# Recognition of a Theileria thiol oxidase by an antibody Fv

The target is a thiol oxidase from the parasite Theileria, possibly a single domain of it. The site is a largely helical surface toward the C-terminus, flanked by loops, where aromatic and methionine side chains lie among polar and basic ones.

Target sequence: MAKKYTFEECLEAVDNNKAIDPCSSQWILLWMFGAYADENPTEQQKKSLEVFYKSIPDLCTNKCYTQFLANFPPKVDNRRMLMGWLQMAENSCRVQNGLKPKPFNYKELMKRWRYPDGYL

Starting antibody: VH: EVQLVQSGAEVKKPGDSLKISCKGSGYTFTDYNLGWVRQKPGKGLEWMGIIYLYFDMTRYSPSSLGQVSISVDKSISTAYLQWSSLKASDTAMYYCARDPSSIEGGTFSFALAYWGQGTLVTVSS VL: QSVLTQPPSVSAAPGQKVTISCSGSNSKYGLLDVSWYQQLPETAPKLLIYENNKRPSGIPDRFSGSKSGTSATLGITGLQTGDEADYYCGTQGSNGLYYVFGTGTKVTVL

Computed backbone of the complex, before any changes:
Amino acid sequence: MAKKYTFEECLEAVDNNKAIDPCSSQWILLWMFGAYADENPTEQQKKSLEVFYKSIPDLCTNKCYTQFLANFPPKVDNRRMLMGWLQMAENSCRVQNGLKPKPFNYKELMKRWRYPDGYL
Amino acid sequence: EVQLVQSGAEVKKPGDSLKISCKGSGYTFTDYNLGWVRQKPGKGLEWMGIIYLYFDMTRYSPSSLGQVSISVDKSISTAYLQWSSLKASDTAMYYCARDPSSIEGGTFSFALAYWGQGTLVTVSS
Amino acid sequence: QSVLTQPPSVSAAPGQKVTISCSGSNSKYGLLDVSWYQQLPETAPKLLIYENNKRPSGIPDRFSGSKSGTSATLGITGLQTGDEADYYCGTQGSNGLYYVFGTGTKVTVL
């Protein structure tokens, strides 16, 4: 299950107690928080980002994000580094589930997660 | 032209320390992952580990973890493989190798597209 | 914990075709993307095939690759004496963070 929602559809789902799949919701949150980080976060912001990515529960049954974290701590030096780290994390999960990894394309990721047409 | 040039052959005794090098040229060094592969005499290829240069992260095979150290000096585009105490079983040819694409815009598909010429390490008493 | 098993050797006359198998042991997804390497005597390995069936620039089309399930195959048509070498498959490990080589296959040209 992986229906993509517009912002308006998500508000309707919340209003009507319709839940998005927990695993998909987790990954949407991981990506969106990465894309909305400051380009060059302050030291306090870096610590908060590190705590967030280390502490978020792994809501997927395969626990691949937890395994990835055990091998690769979050890279919070700047937004580009964080987004690259997130692509590595997704790719580890993709490979563990028989899917091909995706290239890291920062421009396309920012377009998808920070500047989507549906929110502007 | 992409080149990986490794340091020369070494003859060592058990207990010696050793640091061998792999210098990359013809590409943006920090945009690619660099792996180390060993080949013991008469044996096949064995992946030892990788440095994810863009992220400054290293990972080792189970057999290499705790046995050898991978490091880098980005200012001279050079990666290193280092032992604190060599064993006779470390006798092997050591290769460095690079993937076929940059992290930006490429894949994380781990294929070793470019290889150094190898560094022969002989450890004997 | 993936083991990539290859036959120890294959042989054929010049001009013939050989195939080399590469199969994963206990790997659920260990062969998603397979690469093949040629190692001529006393030389460094050379990438022949990546992403299962793609050839790097300069590799002739008589080298081909395929993958089905947990097994992959390198094909060499028009076998030449210069193809006499050791051949290795390689793939990411089951967690996507490690790499593993196959056991290797010696190709002999008769």

Antibody residues are marked HC (heavy chain) or LC (light chain), and unmarked residues belong to the target. Numbering is sequential along each chain. Each effect rests on a model's assessment of the interface, so structures and outcomes alike are computed, not measured.

At the start, CDR-H2 lays HC Tyr52, HC Phe55 and HC Met57 around Met88. In CDR-H3, HC Glu104 forms a salt bridge with Arg80, and HC Gly105 pairs with the backbone of Phe104. The light chain covers Phe68, Phe72 and much of the stretch from Ser92 to Gly98.

## 1. HC F108R and LC N95S

With HC F108R and LC N95S, predicted affinity decreases sharply. In the starting design, HC Phe108 rests on Met88 and Asn91, while LC Asn95 touches Gln96 and makes a backbone hydrogen bond to Ser92. The mutant cannot be placed reliably, so its contacts are unknown. Burying a charge beside Met88 is a plausible cost, but either mutation could be responsible. Neither is kept.

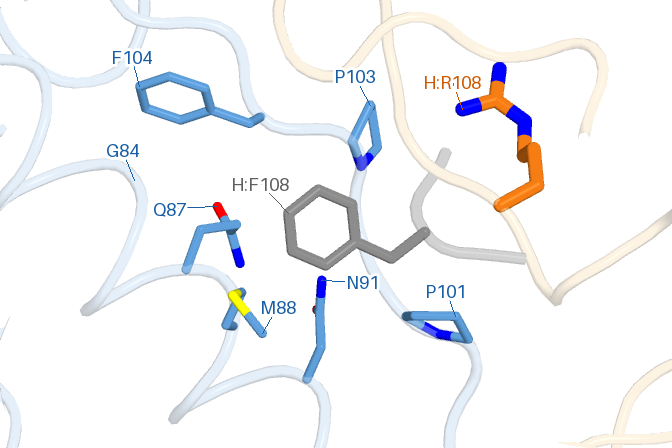
HC F108R laid onto the earlier pose near Met88, Asn91 and Phe104, with the old side chain gray, the new one orange and target residues blue. Dashes in these pictures mark polar contacts in a single prediction; only those that persist from model to model count as bonds in the text.

## 2. HC F55L and HC I103F

The design carrying HC F55L and HC I103F is predicted to bind better than the start. In CDR-H2, HC Leu55 keeps the backbone hydrogen bond and packing with Lys75, but trades Gly84, Trp85 and Met88 for Met81. In CDR-H3, where isoleucine meets only Phe104, HC Phe103 also reaches Arg80 and Gly84.

Nearby, HC Glu104 gains a hydrogen bond to the Tyr106 backbone, and HC Thr107 gains a backbone hydrogen bond to Asn91. The larger ring may use room freed by the smaller leucine, seating CDR-H3 more closely. Both mutations are carried forward.

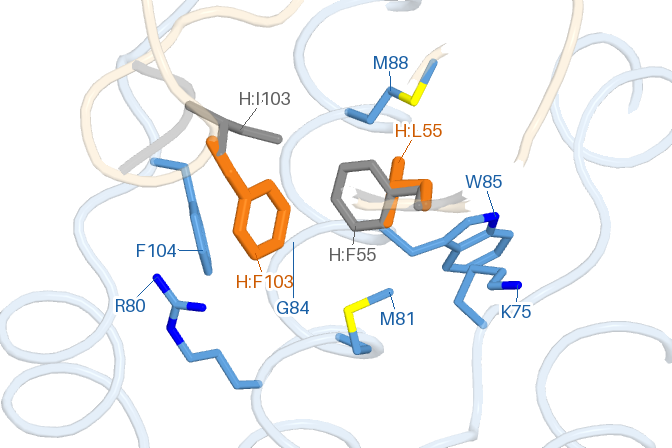
HC F55L and HC I103F among Lys75, Arg80, Met81, Gly84 and Phe104.

## 3. HC M57L and LC Y29I

HC M57L with LC Y29I is predicted to be tolerated, leaving the design about level with the best so far. HC Leu57 covers Phe72, Pro73 and Lys75 just as methionine does, as suits a nonpolar residue of similar size. In CDR-L1, LC Ile29 gives up the tyrosine's contacts with Gln96, Asn97 and Gly98, though LC Leu31 picks up Gly98. The mutations may each be neutral, or they may cancel. Design 2 remains the parent.

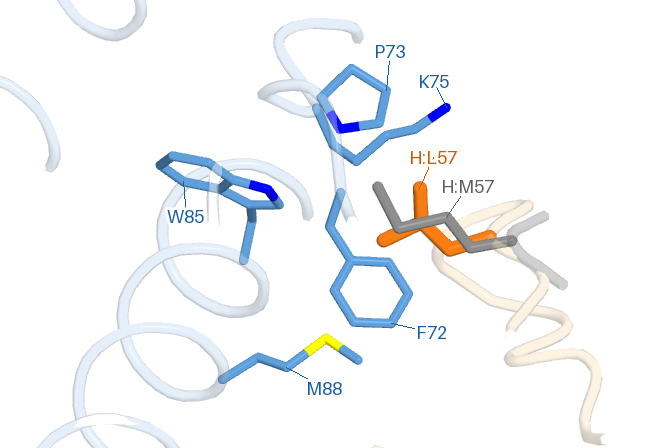
HC M57L beside Phe72, Pro73 and Lys75.

## 4. HC F108G and LC Y29I

Combining HC F108G with LC Y29I is expected to hurt binding. The HC Phe108 ring lies against Gln87, Met88 and Phe104, whereas glycine only grazes Asn91 and the loop from Pro101 to Pro103. LC Ile29 again finds no lasting partner, and HC Phe103 leaves Arg80 for Met88. Since LC Y29I is tolerated in design 3, the missing HC ring is the likelier cause. The pair is dropped.

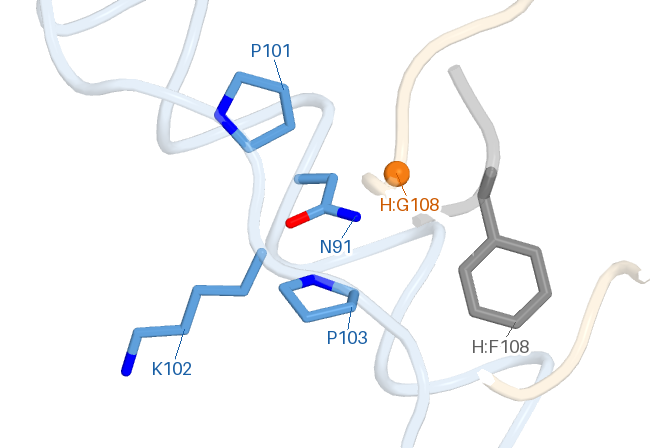
HC F108G near Asn91, Pro101, Lys102 and Pro103, with the old binder laid onto the new pose.

## 5. HC T107I and LC Y29I

HC T107I and LC Y29I give a design predicted to bind worse than design 2. HC Ile107 still meets Lys102 and Pro103, but lacks the threonine's Pro101 contact and backbone hydrogen bond to Asn91. HC Phe103 also loses Arg80, and HC Phe108 loses Phe104. LC Ile29 is again disengaged, while LC Leu31 gains Val95, Gly98 and Leu99. The bulkier HC residue may unseat CDR-H3, and neither mutation is retained.

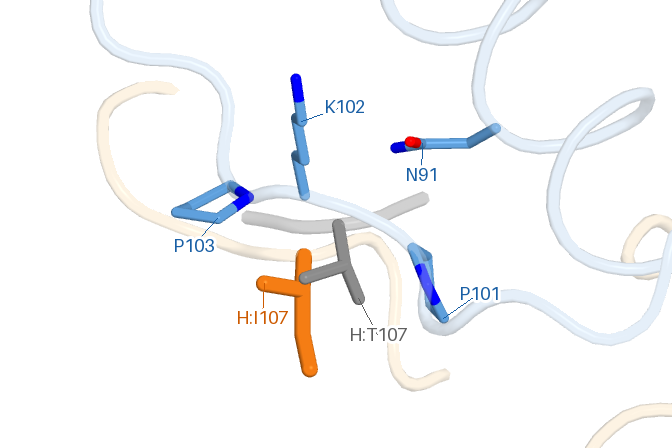
HC T107I with Asn91, Pro101, Lys102 and Pro103.

## 6. HC G105P and LC L32F

Together, HC G105P and LC L32F are predicted to be severely damaging. In the parent, HC Gly105 hydrogen-bonds to the Phe104 backbone and LC Leu32 sits on Val95. No dependable structure emerges for the mutant. Proline lacks an amide hydrogen and restricts the backbone, so it could break that pairing, while phenylalanine could crowd Val95. Design 2 stands.

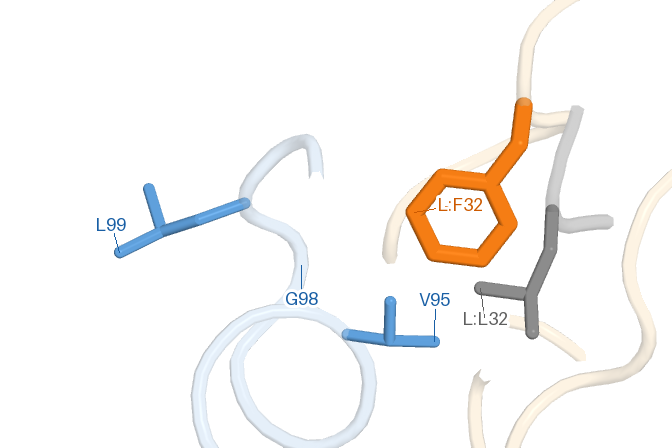
LC L32F near Val95, Gly98 and Leu99.

## 7. HC L55P and LC L97G

HC L55P plus LC L97G makes the antibody far less likely to bind, by the model. The pair removes leucines from two loops: HC Leu55 against Lys75 and Met81, and LC Leu97 of CDR-L3 against Asn71 and Phe72. The mutant's placement is uncertain, but lost nonpolar surface, perhaps with a disturbed backbone bond to Lys75, would explain the result. Both are discarded.

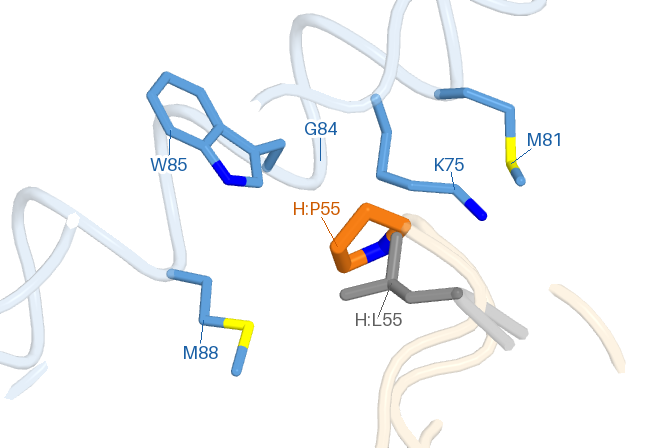
HC L55P with Lys75, Met81, Trp85 and Met88.

## 8. HC F103V and LC N95L

Introducing HC F103V and LC N95L decreases predicted affinity greatly. Valine holds none of the ring's contacts with Arg80, Gly84 and Phe104. The loss extends along CDR-H3: HC Glu104 releases the Tyr106 backbone, and HC Gly105 and HC Gly106 release that of Phe104. LC Leu95 keeps the backbone bond to Ser92 but loses Gln96. The ring may brace its loop for hydrogen bonding, although the LC mutation could share the blame. Design 2 is still the best so far.

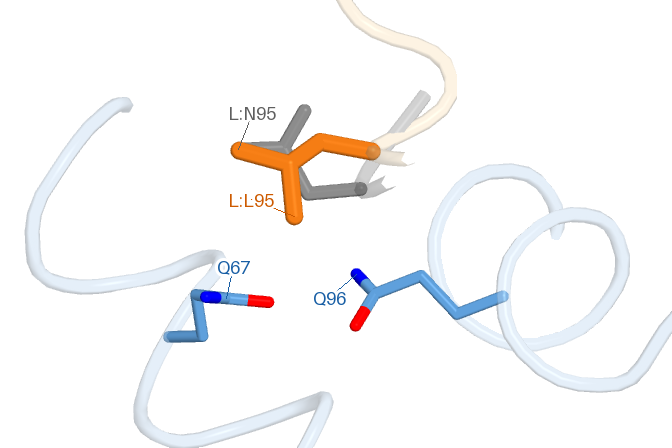
LC N95L with Gln67 and Gln96.

## 9. HC L55G and LC Y29S

The HC L55G and LC Y29S design is predicted to bind far worse and is set aside. Glycine removes the side chain that meets Lys75 and Met81, and serine removes the ring lying along Gln96 to Gly98. The model settles on no clear arrangement. Because design 3 manages without that tyrosine, suspicion falls more on the glycine, though serine need not behave like isoleucine.

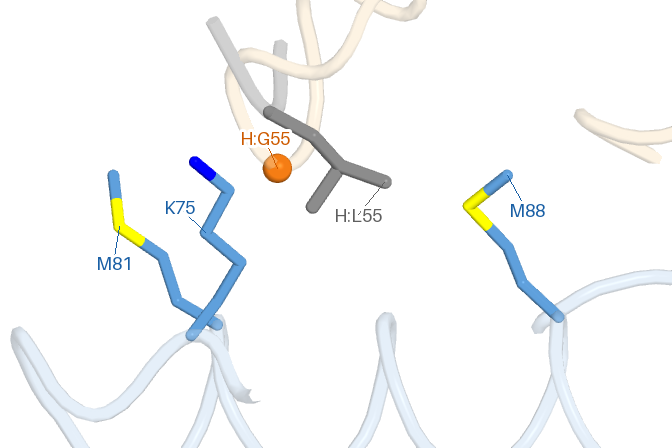
HC L55G near Lys75, Met81 and Met88.

## 10. HC T107R and HC F108M

The adjacent mutations HC T107R and HC F108M are expected to hurt binding. HC Arg107 makes no stable contact, giving up Asn91 and the stretch from Pro101 to Pro103. HC Met108 takes over that stretch instead of covering Gln87, Met88 and Phe104, and HC Gly106 loses its backbone bond to Phe104. The loop appears to shift, perhaps because arginine is unwelcome near Lys100 and Lys102, or because flexible methionine anchors less well than a ring. Neither is adopted.

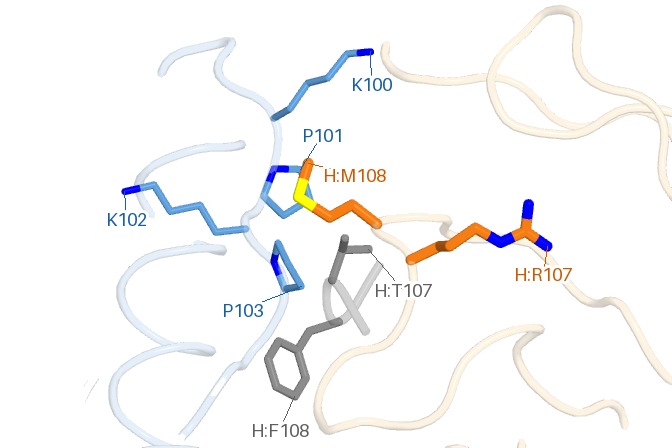
HC T107R and HC F108M beside Lys100 to Pro103, with the old binder laid onto the new pose.

## 11. HC L55A and LC Y29Q

HC L55A paired with LC Y29Q is predicted to be highly damaging. The same contacts are at stake as in design 9, and again there is no trustworthy complex to inspect. Alanine has neither glycine's flexibility nor proline's rigidity, which hints that lost bulk against Lys75 and Met81 is the shared problem. A contribution from the glutamine cannot be excluded, and design 2 stays.

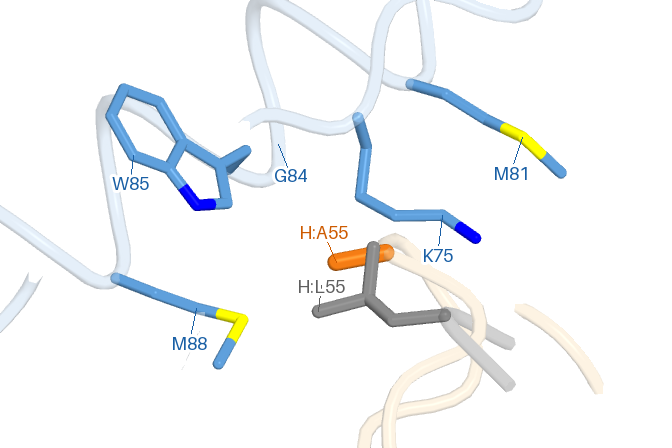
HC L55A among Lys75, Met81, Gly84 and Met88.

## 12. HC L55I and HC F108V

With HC L55I and HC F108V, the model finds binding much less likely. HC Ile55 retains the backbone bond to Lys75, but its packing moves from Lys75 and Met81 to Gly84 and Met88. HC Val108 lies along Pro101 to Pro103, away from the ring's site. HC Ser102 replaces HC Gly105 in pairing with Phe104, and HC Glu104 loses Tyr106.

A new salt bridge from LC Asp33 to Lys100 does not rescue the design. Both residues remain nonpolar, so shape seems to matter at one or both positions. The pair is rejected.

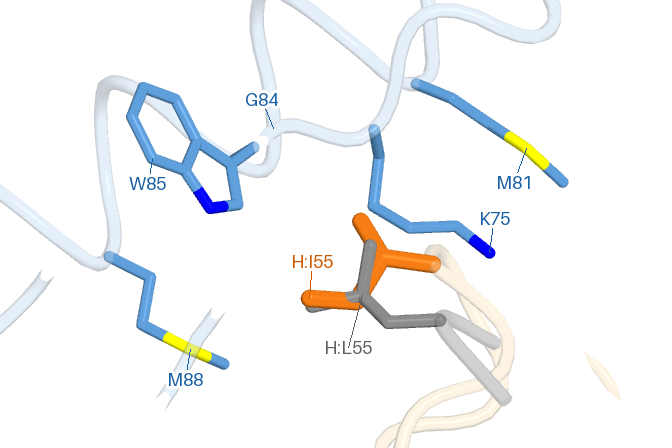
HC L55I with Lys75, Met81, Gly84 and Met88.

## 13. HC R59Y and HC S109G

With HC R59Y and HC S109G, predicted affinity increases over design 2. In CDR-H2, HC Tyr59 lies against Asn71 and Phe72 as arginine does, without the hydrogen bond to Asn71. In CDR-H3, HC Ser109 only brushes Pro101, and glycine makes no persistent contact. Elsewhere, LC Leu97 exchanges Asn71 for Phe68 and LC Asp33 forms a salt bridge with Lys100, while HC Phe103 loses Arg80.

An aromatic neighbour may suit Phe72, or glycine may let CDR-H3 relax. The effects cannot be separated, and both mutations enter the best design so far.

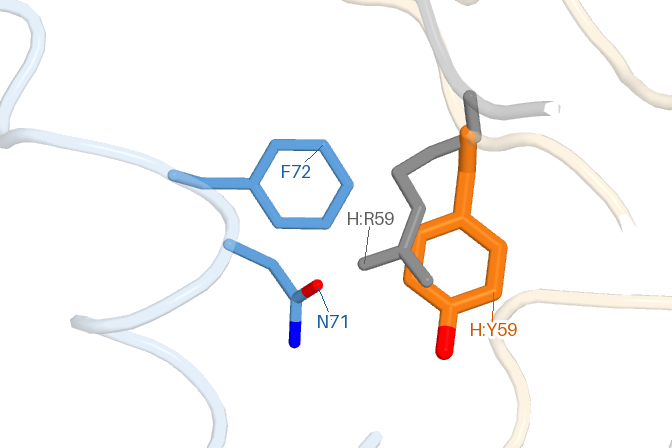
HC R59Y beside Asn71 and Phe72.

## 14. HC Y59R and LC L97F

The reversion HC Y59R, made together with LC L97F, is predicted to bind worse than design 13. HC Arg59 still meets Asn71 and Phe72. LC Phe97 settles on those same residues, abandoning the leucine's contacts with Phe68 and Ser92, and LC Asn95 no longer rests on Gln96. The cost could lie in the lost tyrosine, an oversized LC ring, or both. Design 13 is retained.

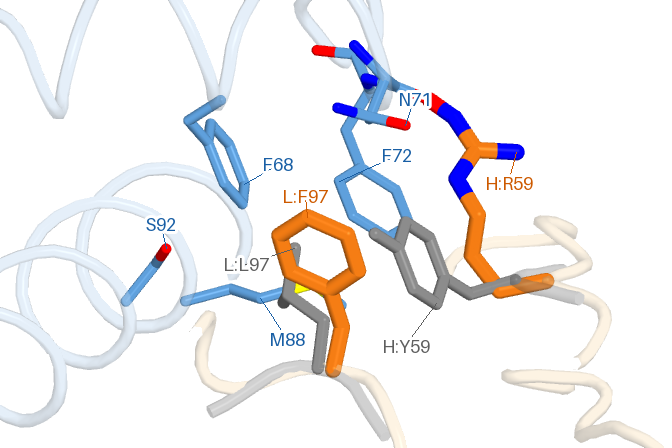
LC L97F and HC Y59R near Phe68, Asn71, Phe72 and Ser92.

## 15. HC M57L and HC G106N

HC M57L with HC G106N is predicted to be advantageous relative to design 13. HC Leu57 keeps Phe72 and Lys75 and exchanges Met88 for Pro73. HC Gly106 only skims Lys102 to Phe104 in the parent, whereas HC Asn106 restores the backbone pairing with Phe104 seen in design 2. HC Phe103 regains Arg80, although the salt bridge to Lys100 disappears.

Since the restored bond joins backbones, asparagine may act by favoring a suitable loop shape. HC M57L is never tested alone and may also contribute. Both are kept.

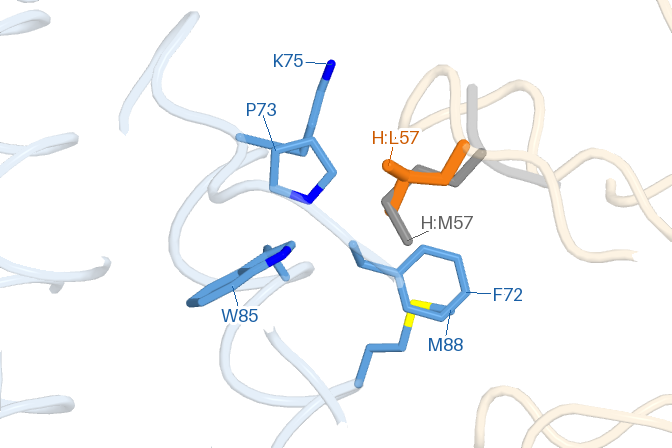
HC M57L with Phe72, Pro73, Lys75 and Met88.

## The resulting antibody

Design 15 is the best overall, with a confidently modelled interface and far better predicted binding than the start. It carries HC F55L, M57L, R59Y, I103F, G106N and S109G, with the light chain unchanged.

Final sequences: VH: EVQLVQSGAEVKKPGDSLKISCKGSGYTFTDYNLGWVRQKPGKGLEWMGIIYLYLDLTYYSPSSLGQVSISVDKSISTAYLQWSSLKASDTAMYYCARDPSSFEGNTFGFALAYWGQGTLVTVSS VL: QSVLTQPPSVSAAPGQKVTISCSGSNSKYGLLDVSWYQQLPETAPKLLIYENNKRPSGIPDRFSGSKSGTSATLGITGLQTGDEADYYCGTQGSNGLYYVFGTGTKVTVL

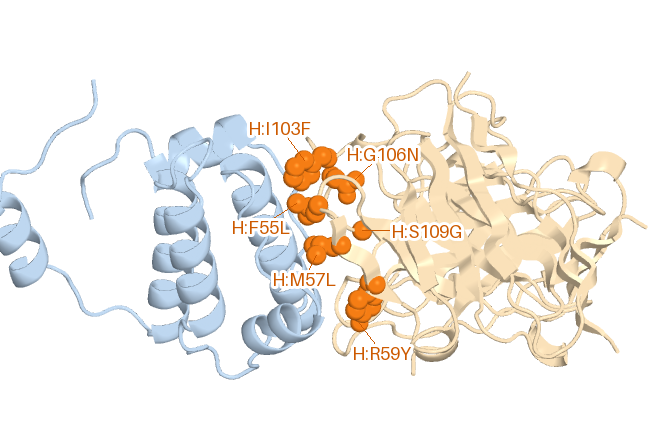
The whole final complex, with the target pale blue, the binder pale orange and side chains that differ from the start as orange spheres.

## What this target wants from a binder

The predictions favor well-fitted nonpolar side chains around a backbone pairing with Phe104, though paired mutations make each positional preference an inference. In CDR-H3, they favor aromatic rings at HC 103, over Arg80, Gly84 and Phe104, and at HC 108, over Gln87, Met88 and Phe104. Between them, acidic HC Glu104 meets Arg80, HC Gly105 and HC Asn106 bond to the target backbone, and small, polar HC Thr107 fits by Asn91.

Around Phe72 and Lys75, the preferred set is leucine at HC 55, HC 57 and LC 97, with tyrosine at HC 59. LC Leu32 and LC Asn95 remain against Val95 and Gln96, while LC Tyr29 appears replaceable, at least by isoleucine.

The predictions disfavor designs that replace either of those CDR-H3 rings with a small or nonaromatic residue, enlarge HC 107, put proline at HC 105, or give LC 97 glycine or phenylalanine. The same holds for glycine, alanine, proline and even isoleucine at HC 55. New contacts at the rim are not expected to repay a loosened CDR-H3.